# A nanobody against a Pseudonocardiaceae anti-sigma factor antagonist

A lone arginine stood out on the helical side of the site on this target, an anti-sigma factor antagonist from Pseudonocardiaceae. Nearby loops presented a phenylalanine and several acidic residues.

Target sequence: MMSRMSSAEFQSLSIEVGQGPSGPVLSVRGEVDTVTAPELQAGVEQAMPGSGRVLVVDLSGVTFLSSAGLSVLVQAHQRAGEAGCEVRIVTNASTARVFQLTGLTETLRLFDSADAAREA

Starting nanobody: EVKLVESGGGLVQPGGSLRLSCAASGSLSDFLIIGWYRQTPGKQRDLVADITLTGDVSYGDSVKGRFTISRDNTKNTVYLQMNSLKPEDTAVYYCYGLSSELSDYWGQGTQVTVSS

Backbone model:
Amino acid sequence: MMSRMSSAEFQSLSIEVGQGPSGPVLSVRGEVDTVTAPELQAGVEQAMPGSGRVLVVDLSGVTFLSSAGLSVLVQAHQRAGEAGCEVRIVTNASTARVFQLTGLTETLRLFDSADAAREA
Amino acid sequence: EVKLVESGGGLVQPGGSLRLSCAASGSLSDFLIIGWYRQTPGKQRDLVADITLTGDVSYGDSVKGRFTISRDNTKNTVYLQMNSLKPEDTAVYYCYGLSSELSDYWGQGTQVTVSS
């Protein structure tokens, strides 16, 4: 690869892909805003599993979740339903508050821990 | 068009106090949640405090007990009372609001510097 991107390129969002008992796990850290939401969207799209499987999106390391990030998660939920798979979202106190205020707790499959998301 | 404008920042000695204001050009009732984030160079934004339409408040761990958020709906203004200030509180403080139409609004920021 001939790219010479300098060490000055900062990432305000990081995504690590792992594996859980029912499917892949995206571990998300940092800020999900208008600039970084496309990175989350790409990660979700690449990790979306086949029918009967589960994608866990672990937001426990997220420090800010914008409306753009909410849109990504709603779209992921809808696409998972169409594909016959499930998206489960692990929240922290900050993100859970946002989901409550926006009325998304009845729409999204939300969990307050990774263990809870695995045992569903 | 909704705008959020911060004021009240400045230089203060450790142990001192400042009161920040965030004036909304529209009604505060248009926001599901409104409050304050802060950012130091090279770091991500941290939640300082927020308040919901119903008056429920939340604080970042590092400011609990020292900072108080409040709102005045008649002035369409949210306040952050910052007491017992520490050098670690030095940052640009941004007003942030999430509207009922799910739009994010940010102020331009006000500098708070805690130094002797």
């Amino acid at each position: 690869m001939m790219s010479r991107m300098s060490s000055a390129e900062f990432q305000s969002l990081s995504i690590e892909v792992g594996q859980g008992p029912s499917g892949p796990v995206l571990s998300v850290r940092g800020e999900v805003d208008t600039v970084t939401a496309p990175e989350l969207q790409a990660g979700v799209e690449q990790a979306m599993p086949g029918s009967g499987r589960v994608l866990v999106v672990d937001l426990s390391g997220v420090t800010f979740l914008s409306s753009a990030g909410l849109s990504v998660l709603v779209q992921a939920h809808q696409r998972a339903g169409e594909a016959g798979c499930e998206v489960r979202i692990v929240t922290n106190a900050s993100t859970a508050r946002v989901f409550q205020l926006t009325g998304l707790t009845e729409t999204l499959r939300l969990f307050d821990s990774a263990d809870a998301a695995r045992e569903a | 068009e909704v705008k959020l404008v911060e004021s009240g920042g400045g230089l203060v000695q450790p142990g001192g106090s400042l009161r920040l204001s965030c004036a909304a050009s529209g009604s505060l009732s248009d926001f599901l949640i409104i409050g304050w984030y802060r950012q130091t160079p090279g770091k991500q934004r941290d939640l300082v405090a927020d308040i919901t339409l119903t008056g429920d408040v939340s604080y970042g761990d590092s400011v609990k007990g020292r900072f108080t958020i409040s709102r005045d709906n008649t002035k369409n203004t949210v306040y952050l009372q910052m007491n017992s200030l520490k050098p670690e509180d030095t940052a640009v403080y941004y007003c942030y609001g999430l509207s009922s139409e799910l739009s994010d609004y940010w102020g331009q920021g006000t500098q708070v510097t805690v130094s002797s």

All structures were predicted, and every outcome was computed from them rather than measured. Numbering is sequential along each chain, not by an antibody scheme. Residues belong to the nanobody unless marked as the target's.

In the starting model, CDR1 and CDR2 met target Arg97, Leu101 and Thr102, while CDR3 reached target Ser66, Ser67 and Thr102. Framework residues contacted target Phe64, Glu31 and Asp33. Each mutant was built on the running best and compared with it.

## 1. I51P/T52W

I51P/T52W made binding far less likely, by the model. In CDR2, Ile51 had grazed target Arg97 and Thr52 had packed against target Leu101. The mutant had no reliable pose. Proline may have distorted the backbone, or tryptophan may have been too bulky.

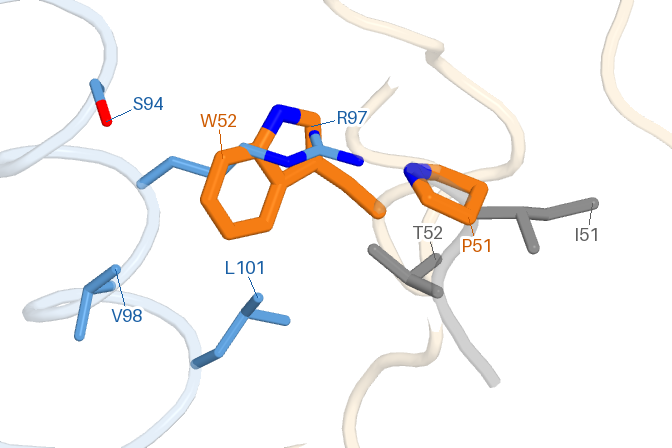
I51P/T52W overlaid on the earlier pose near target Arg97 and Leu101, with old side chains gray, new ones orange and target residues blue. These views use one predicted model apiece and draw its polar contacts as dashes; the description keeps to bonds found in a majority of the models.

## 2. L32F/D50N/L102I

L32F/D50N/L102I was expected to hurt binding badly. Leu32 in CDR1 and Leu102 in CDR3 had flanked target Thr102, and Asp50 in CDR2 had formed a salt bridge with target Arg97. The model could no longer place the nanobody confidently. Neutral asparagine cannot form that bridge, a plausible cause.

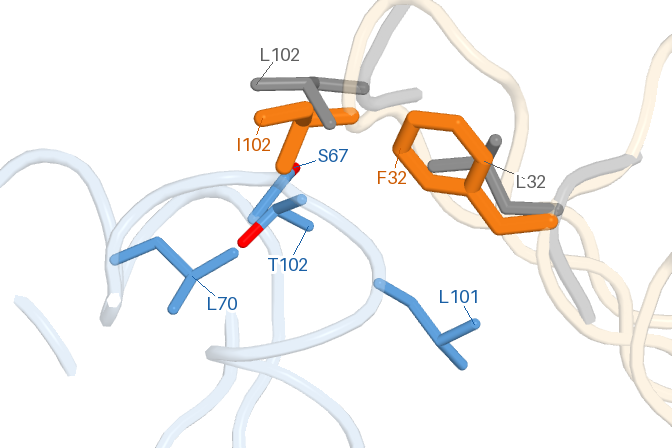
L32F and L102I overlaid on the earlier pose beside target Ser67, Leu101 and Thr102.

## 3. L32F/L98I/D104L

With L32F/L98I/D104L, predicted binding fell sharply and no dependable pose remained. In CDR3, Leu98 had only brushed the target, but Asp104 had hydrogen-bonded to both the side chain and backbone of target Ser67. Leucine cannot accept those bonds, which may have mattered most.

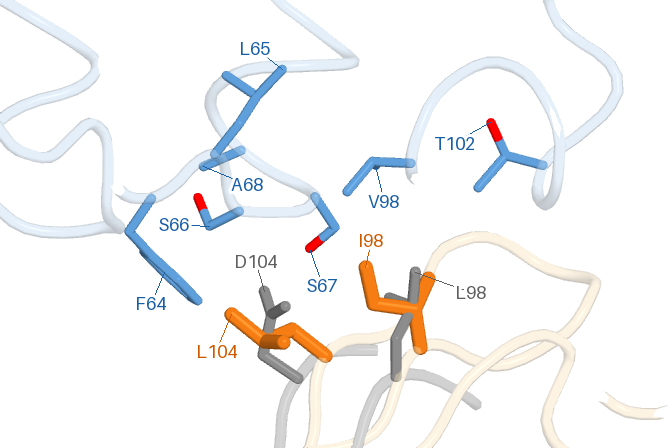
D104L and L98I near target Ser66, Ser67 and Val98.

## 4. E101R/L102I

E101R/L102I was more likely to bind, by the model, and became the running best. CDR3 position 101 had no steady contact before or after. Ile102 still packed against target Thr102 but lacked leucine's backbone hydrogen bond to target Ser67. The contacts did not explain the gain.

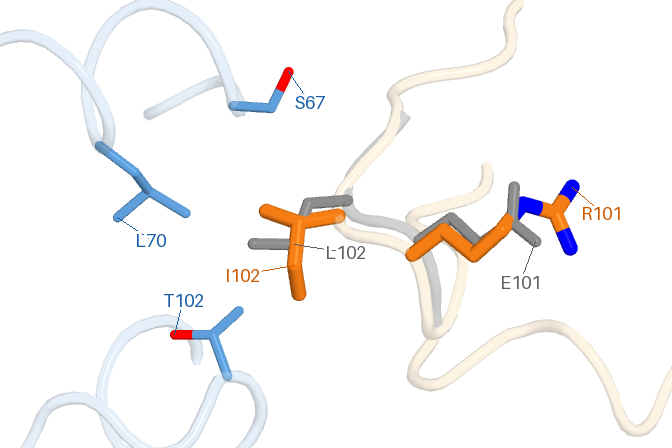
L102I and E101R near target Ser67, Leu70 and Thr102.

## 5. I51T/V57P/S58F

I51T/V57P/S58F was expected to help and was carried forward. Ser58 had only skimmed target Arg97, whereas Phe58 lay against target Ala93, Ser94 and Arg97. Thr51 and Pro57 made glancing contact with that arginine. Asp56 gained a salt bridge to it, and Ile33 traded packing on it for target Val98. The ring's broad surface probably contributed, though no mutant isolated it.

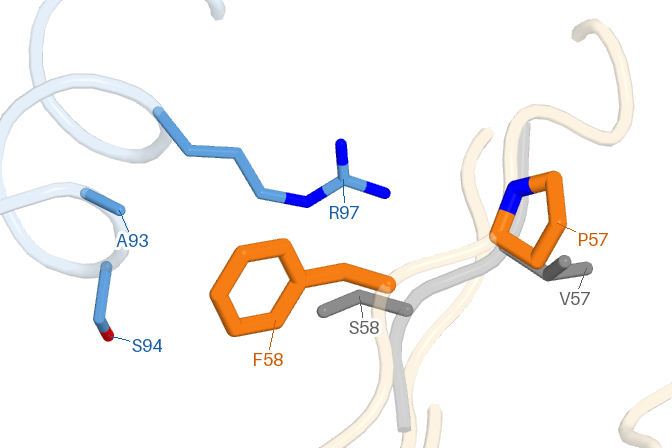
S58F and V57P beside target Ala93, Ser94 and Arg97.

## 6. D56N/P57A/S103K

The model rated D56N/P57A/S103K much less likely to bind. Asn56 kept the backbone hydrogen bond to target Arg97 but lost the salt bridge, and Phe58 slipped off target Ser94. Positions 57 and 103 stayed peripheral. The missing negative charge probably accounted for part of the drop.

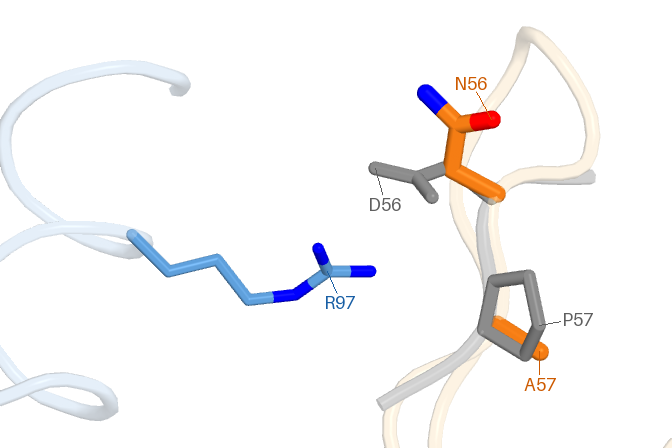
D56N and P57A next to target Arg97.

## 7. D50W/T51E

D50W/T51E was predicted to do great harm, leaving the pose uncertain. A large neutral ring replaced the acid paired with target Arg97. Glutamate at position 51, which had hardly reached that arginine, apparently could not compensate.

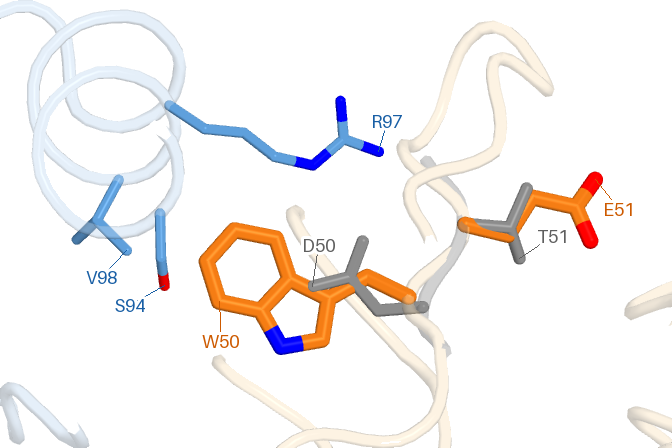
D50W/T51E overlaid on the earlier pose near target Ser94, Arg97 and Val98.

## 8. D50S/T51M

D50S/T51M also made binding far less likely in the model, with no trustworthy pose. Small serine would hardly crowd target Arg97, so losing Asp50's charge seemed a better explanation than bulk, although Met51 could have contributed.

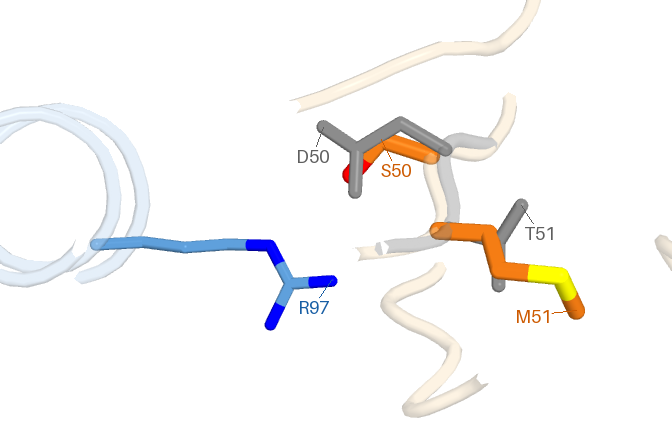
D50S/T51M overlaid on the earlier pose beside target Arg97.

## 9. P57A/I102L

P57A/I102L was expected to hurt. By this stage Ile102 packed against target Ser67 as well as Thr102. Leucine swapped the first of those contacts for a backbone hydrogen bond. Ala57 still just grazed target Arg97, but Asp56 lost its salt bridge, suggesting that rigid proline had helped to position it.

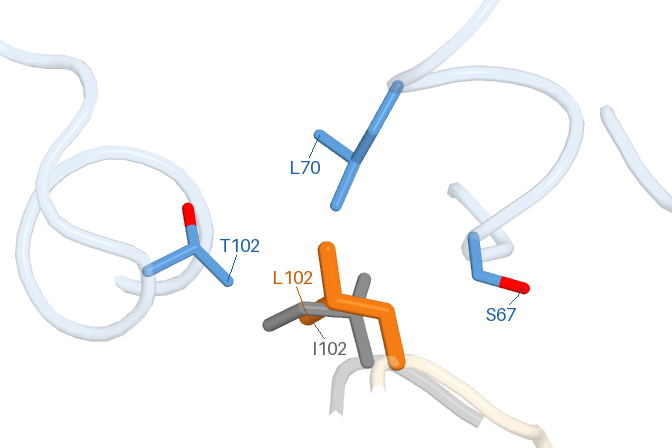
I102L beside target Ser67, Leu70 and Thr102.

## 10. T52D/D104N

T52D/D104N lowered the predicted chance of binding steeply and gave no convincing pose. Asp52 put a charge where threonine had met hydrophobic target Leu101. Asn104 kept aspartate's shape but would accept hydrogen bonds from target Ser67 less strongly. Either could have been responsible.

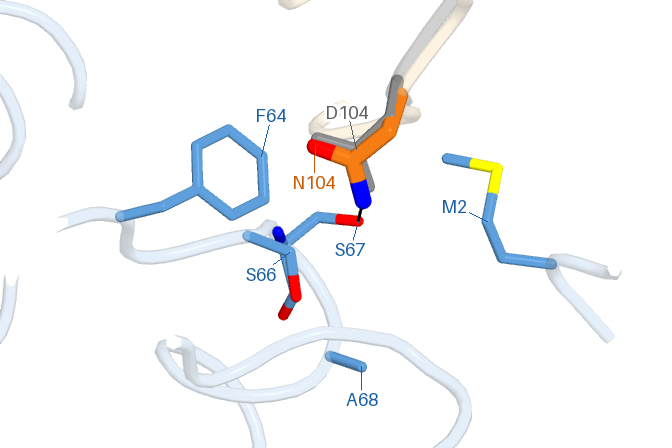
D104N near target Phe64, Ser66 and Ser67.

## 11. L32F/I102Q

By the model, L32F/I102Q was less likely to bind. Phe32 packed on target Thr102 as leucine had. Gln102 made a backbone hydrogen bond to target Ser67 but gave up isoleucine's packing on both residues, which was probably a poor trade.

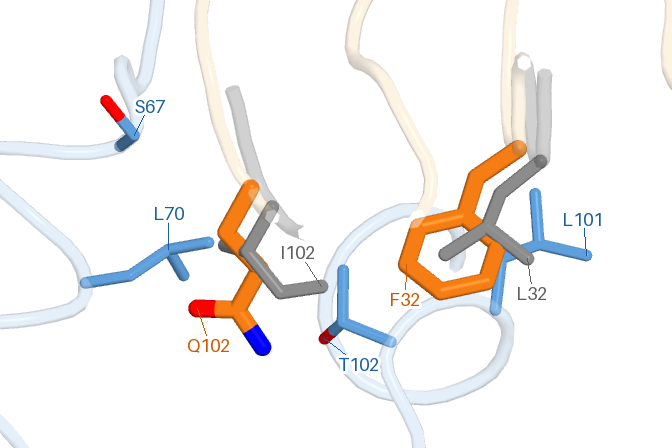
I102Q and L32F around target Ser67, Leu101 and Thr102.

## 12. T52S/S100R

T52S/S100R was expected to help and became the running best. Ser52, one methyl group smaller, still packed against target Leu101, while Asp50 added packing on target Arg97. CDR3 position 100 had no lasting contact in either form. The smaller side chain may have let CDR2 settle closer, but the two substitutions were not separated.

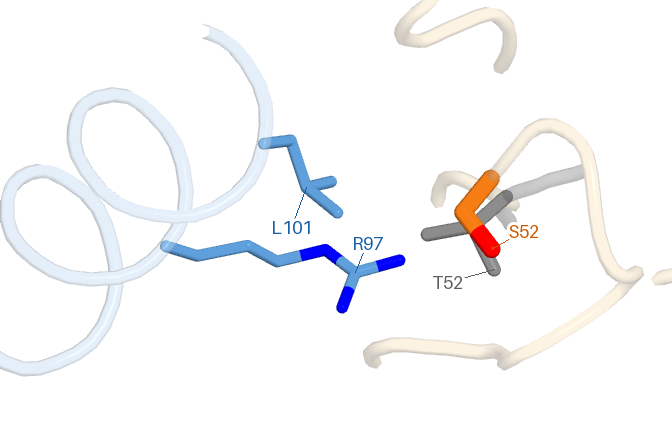
T52S beside target Arg97 and Leu101.

## 13. I102V/D104Y

For I102V/D104Y, the model found binding much less likely and settled on no clear pose. Valine shortened the side chain that had packed on target Ser67 and Thr102. Tyrosine replaced the compact acid bonded to target Ser67 with a bulky ring, probably the greater disruption.

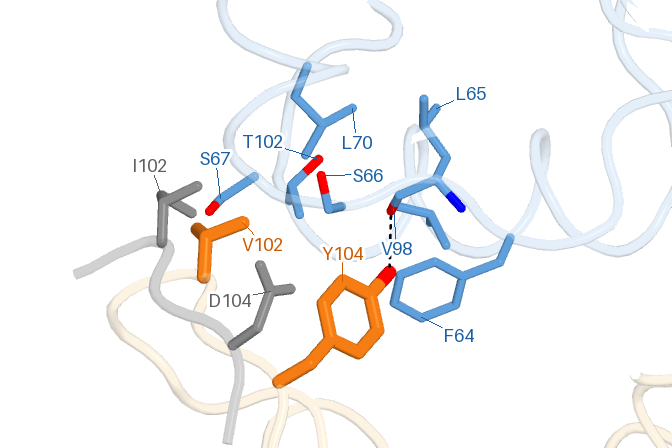
D104Y and I102V near target Ser66, Ser67 and Thr102.

## 14. T51N/D56N/S103D

T51N/D56N/S103D was predicted to hurt. Positions 51 and 103 remained marginal. Asn56 kept its backbone bond to target Arg97 and replaced the salt bridge with a hydrogen bond. That partial replacement may explain why the loss was smaller than in mutant 6, though the accompanying substitutions also differed.

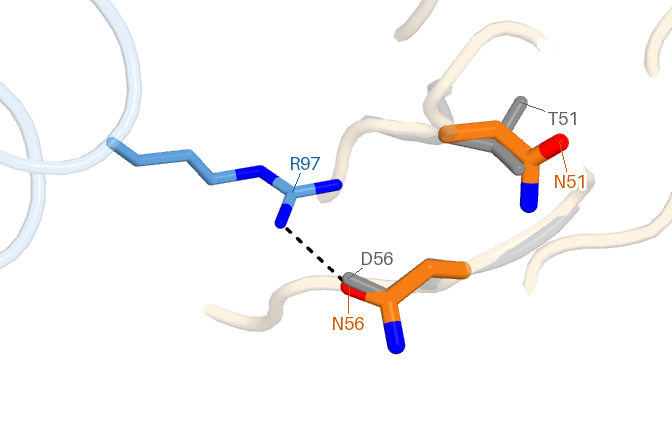
D56N and T51N next to target Arg97.

## 15. L32G/I102H

L32G/I102H was expected to hurt severely. Gly32 lost leucine's packing on target Thr102 and only brushed target Leu101. His102 left target Ser67, packed on target Leu70, Thr102 and Leu104, and hydrogen-bonded to the target Thr102 backbone. Leu98 gained contacts, and Ile33 shifted from target Val98 to Arg97. The new contacts apparently could not offset the missing leucine or the rearrangement.

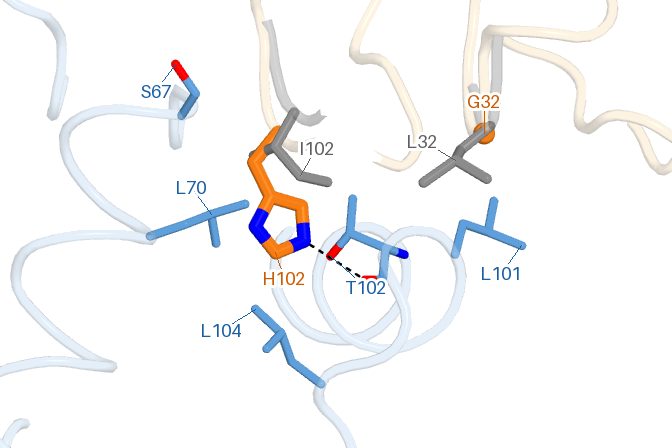
I102H and L32G among target Ser67, Leu70, Leu101, Thr102 and Leu104.

## 16. T54D/F58L

T54D/F58L left the nanobody less likely to bind, by the model. CDR2 position 54 had no steady contact either way. Leu58 still packed on target Arg97 but no longer covered target Ala93 and Ser94, suggesting that the ring's reach mattered.

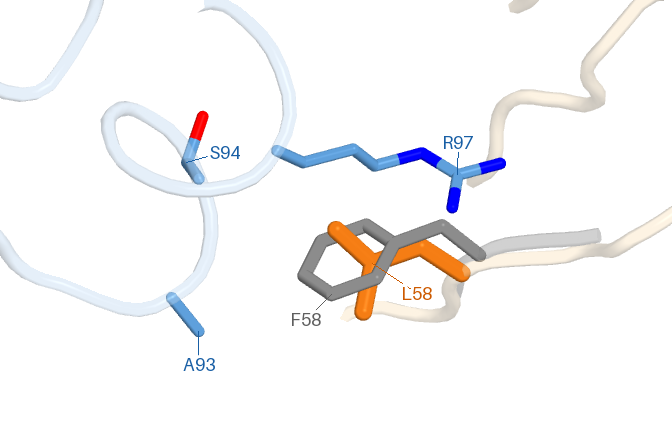
F58L beside target Ala93, Ser94 and Arg97.

## The resulting design

Mutant 12 was the best overall, carrying I51T/T52S/V57P/S58F/S100R/E101R/L102I. Its interface was confidently modelled, and it was predicted to be far more likely to bind than the starting nanobody.

Final sequence: EVKLVESGGGLVQPGGSLRLSCAASGSLSDFLIIGWYRQTPGKQRDLVADTSLTGDPFYGDSVKGRFTISRDNTKNTVYLQMNSLKPEDTAVYYCYGLSRRISDYWGQGTQVTVSS

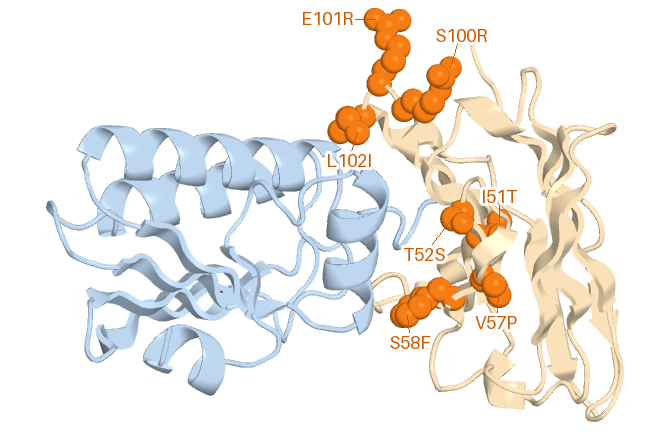
The final complex, with the target pale blue, the nanobody pale orange and side chains that differ from the start as orange spheres.

## What the target wants

The predictions favored surrounding target Arg97 with aspartates at 50 and 56 and an aromatic ring at 58, perhaps supported by Pro57. They also favored Asp104 against target Ser67, a small neutral residue at 52, and aliphatic packing from Leu32, Ile33 and Ile102 around target Val98, Leu101 and Thr102. Arg100 and Arg101 arrived in improved mutants but had no clear interface role.

Tyr37, Tyr96 and Trp106 packed on target Phe64, Arg45 paired with target Glu31 and Asp33, and Gln44 hydrogen-bonded to target Ser12 and Thr63. None was varied, so their alternatives remained untested.

Every mutant combined substitutions, so individual effects were inferred. On that basis, the predictions argued against removing the acid at 50, 56 or 104, placing bulk or charge at 52, stripping the side chain at 32, shrinking Phe58, or making 102 polar.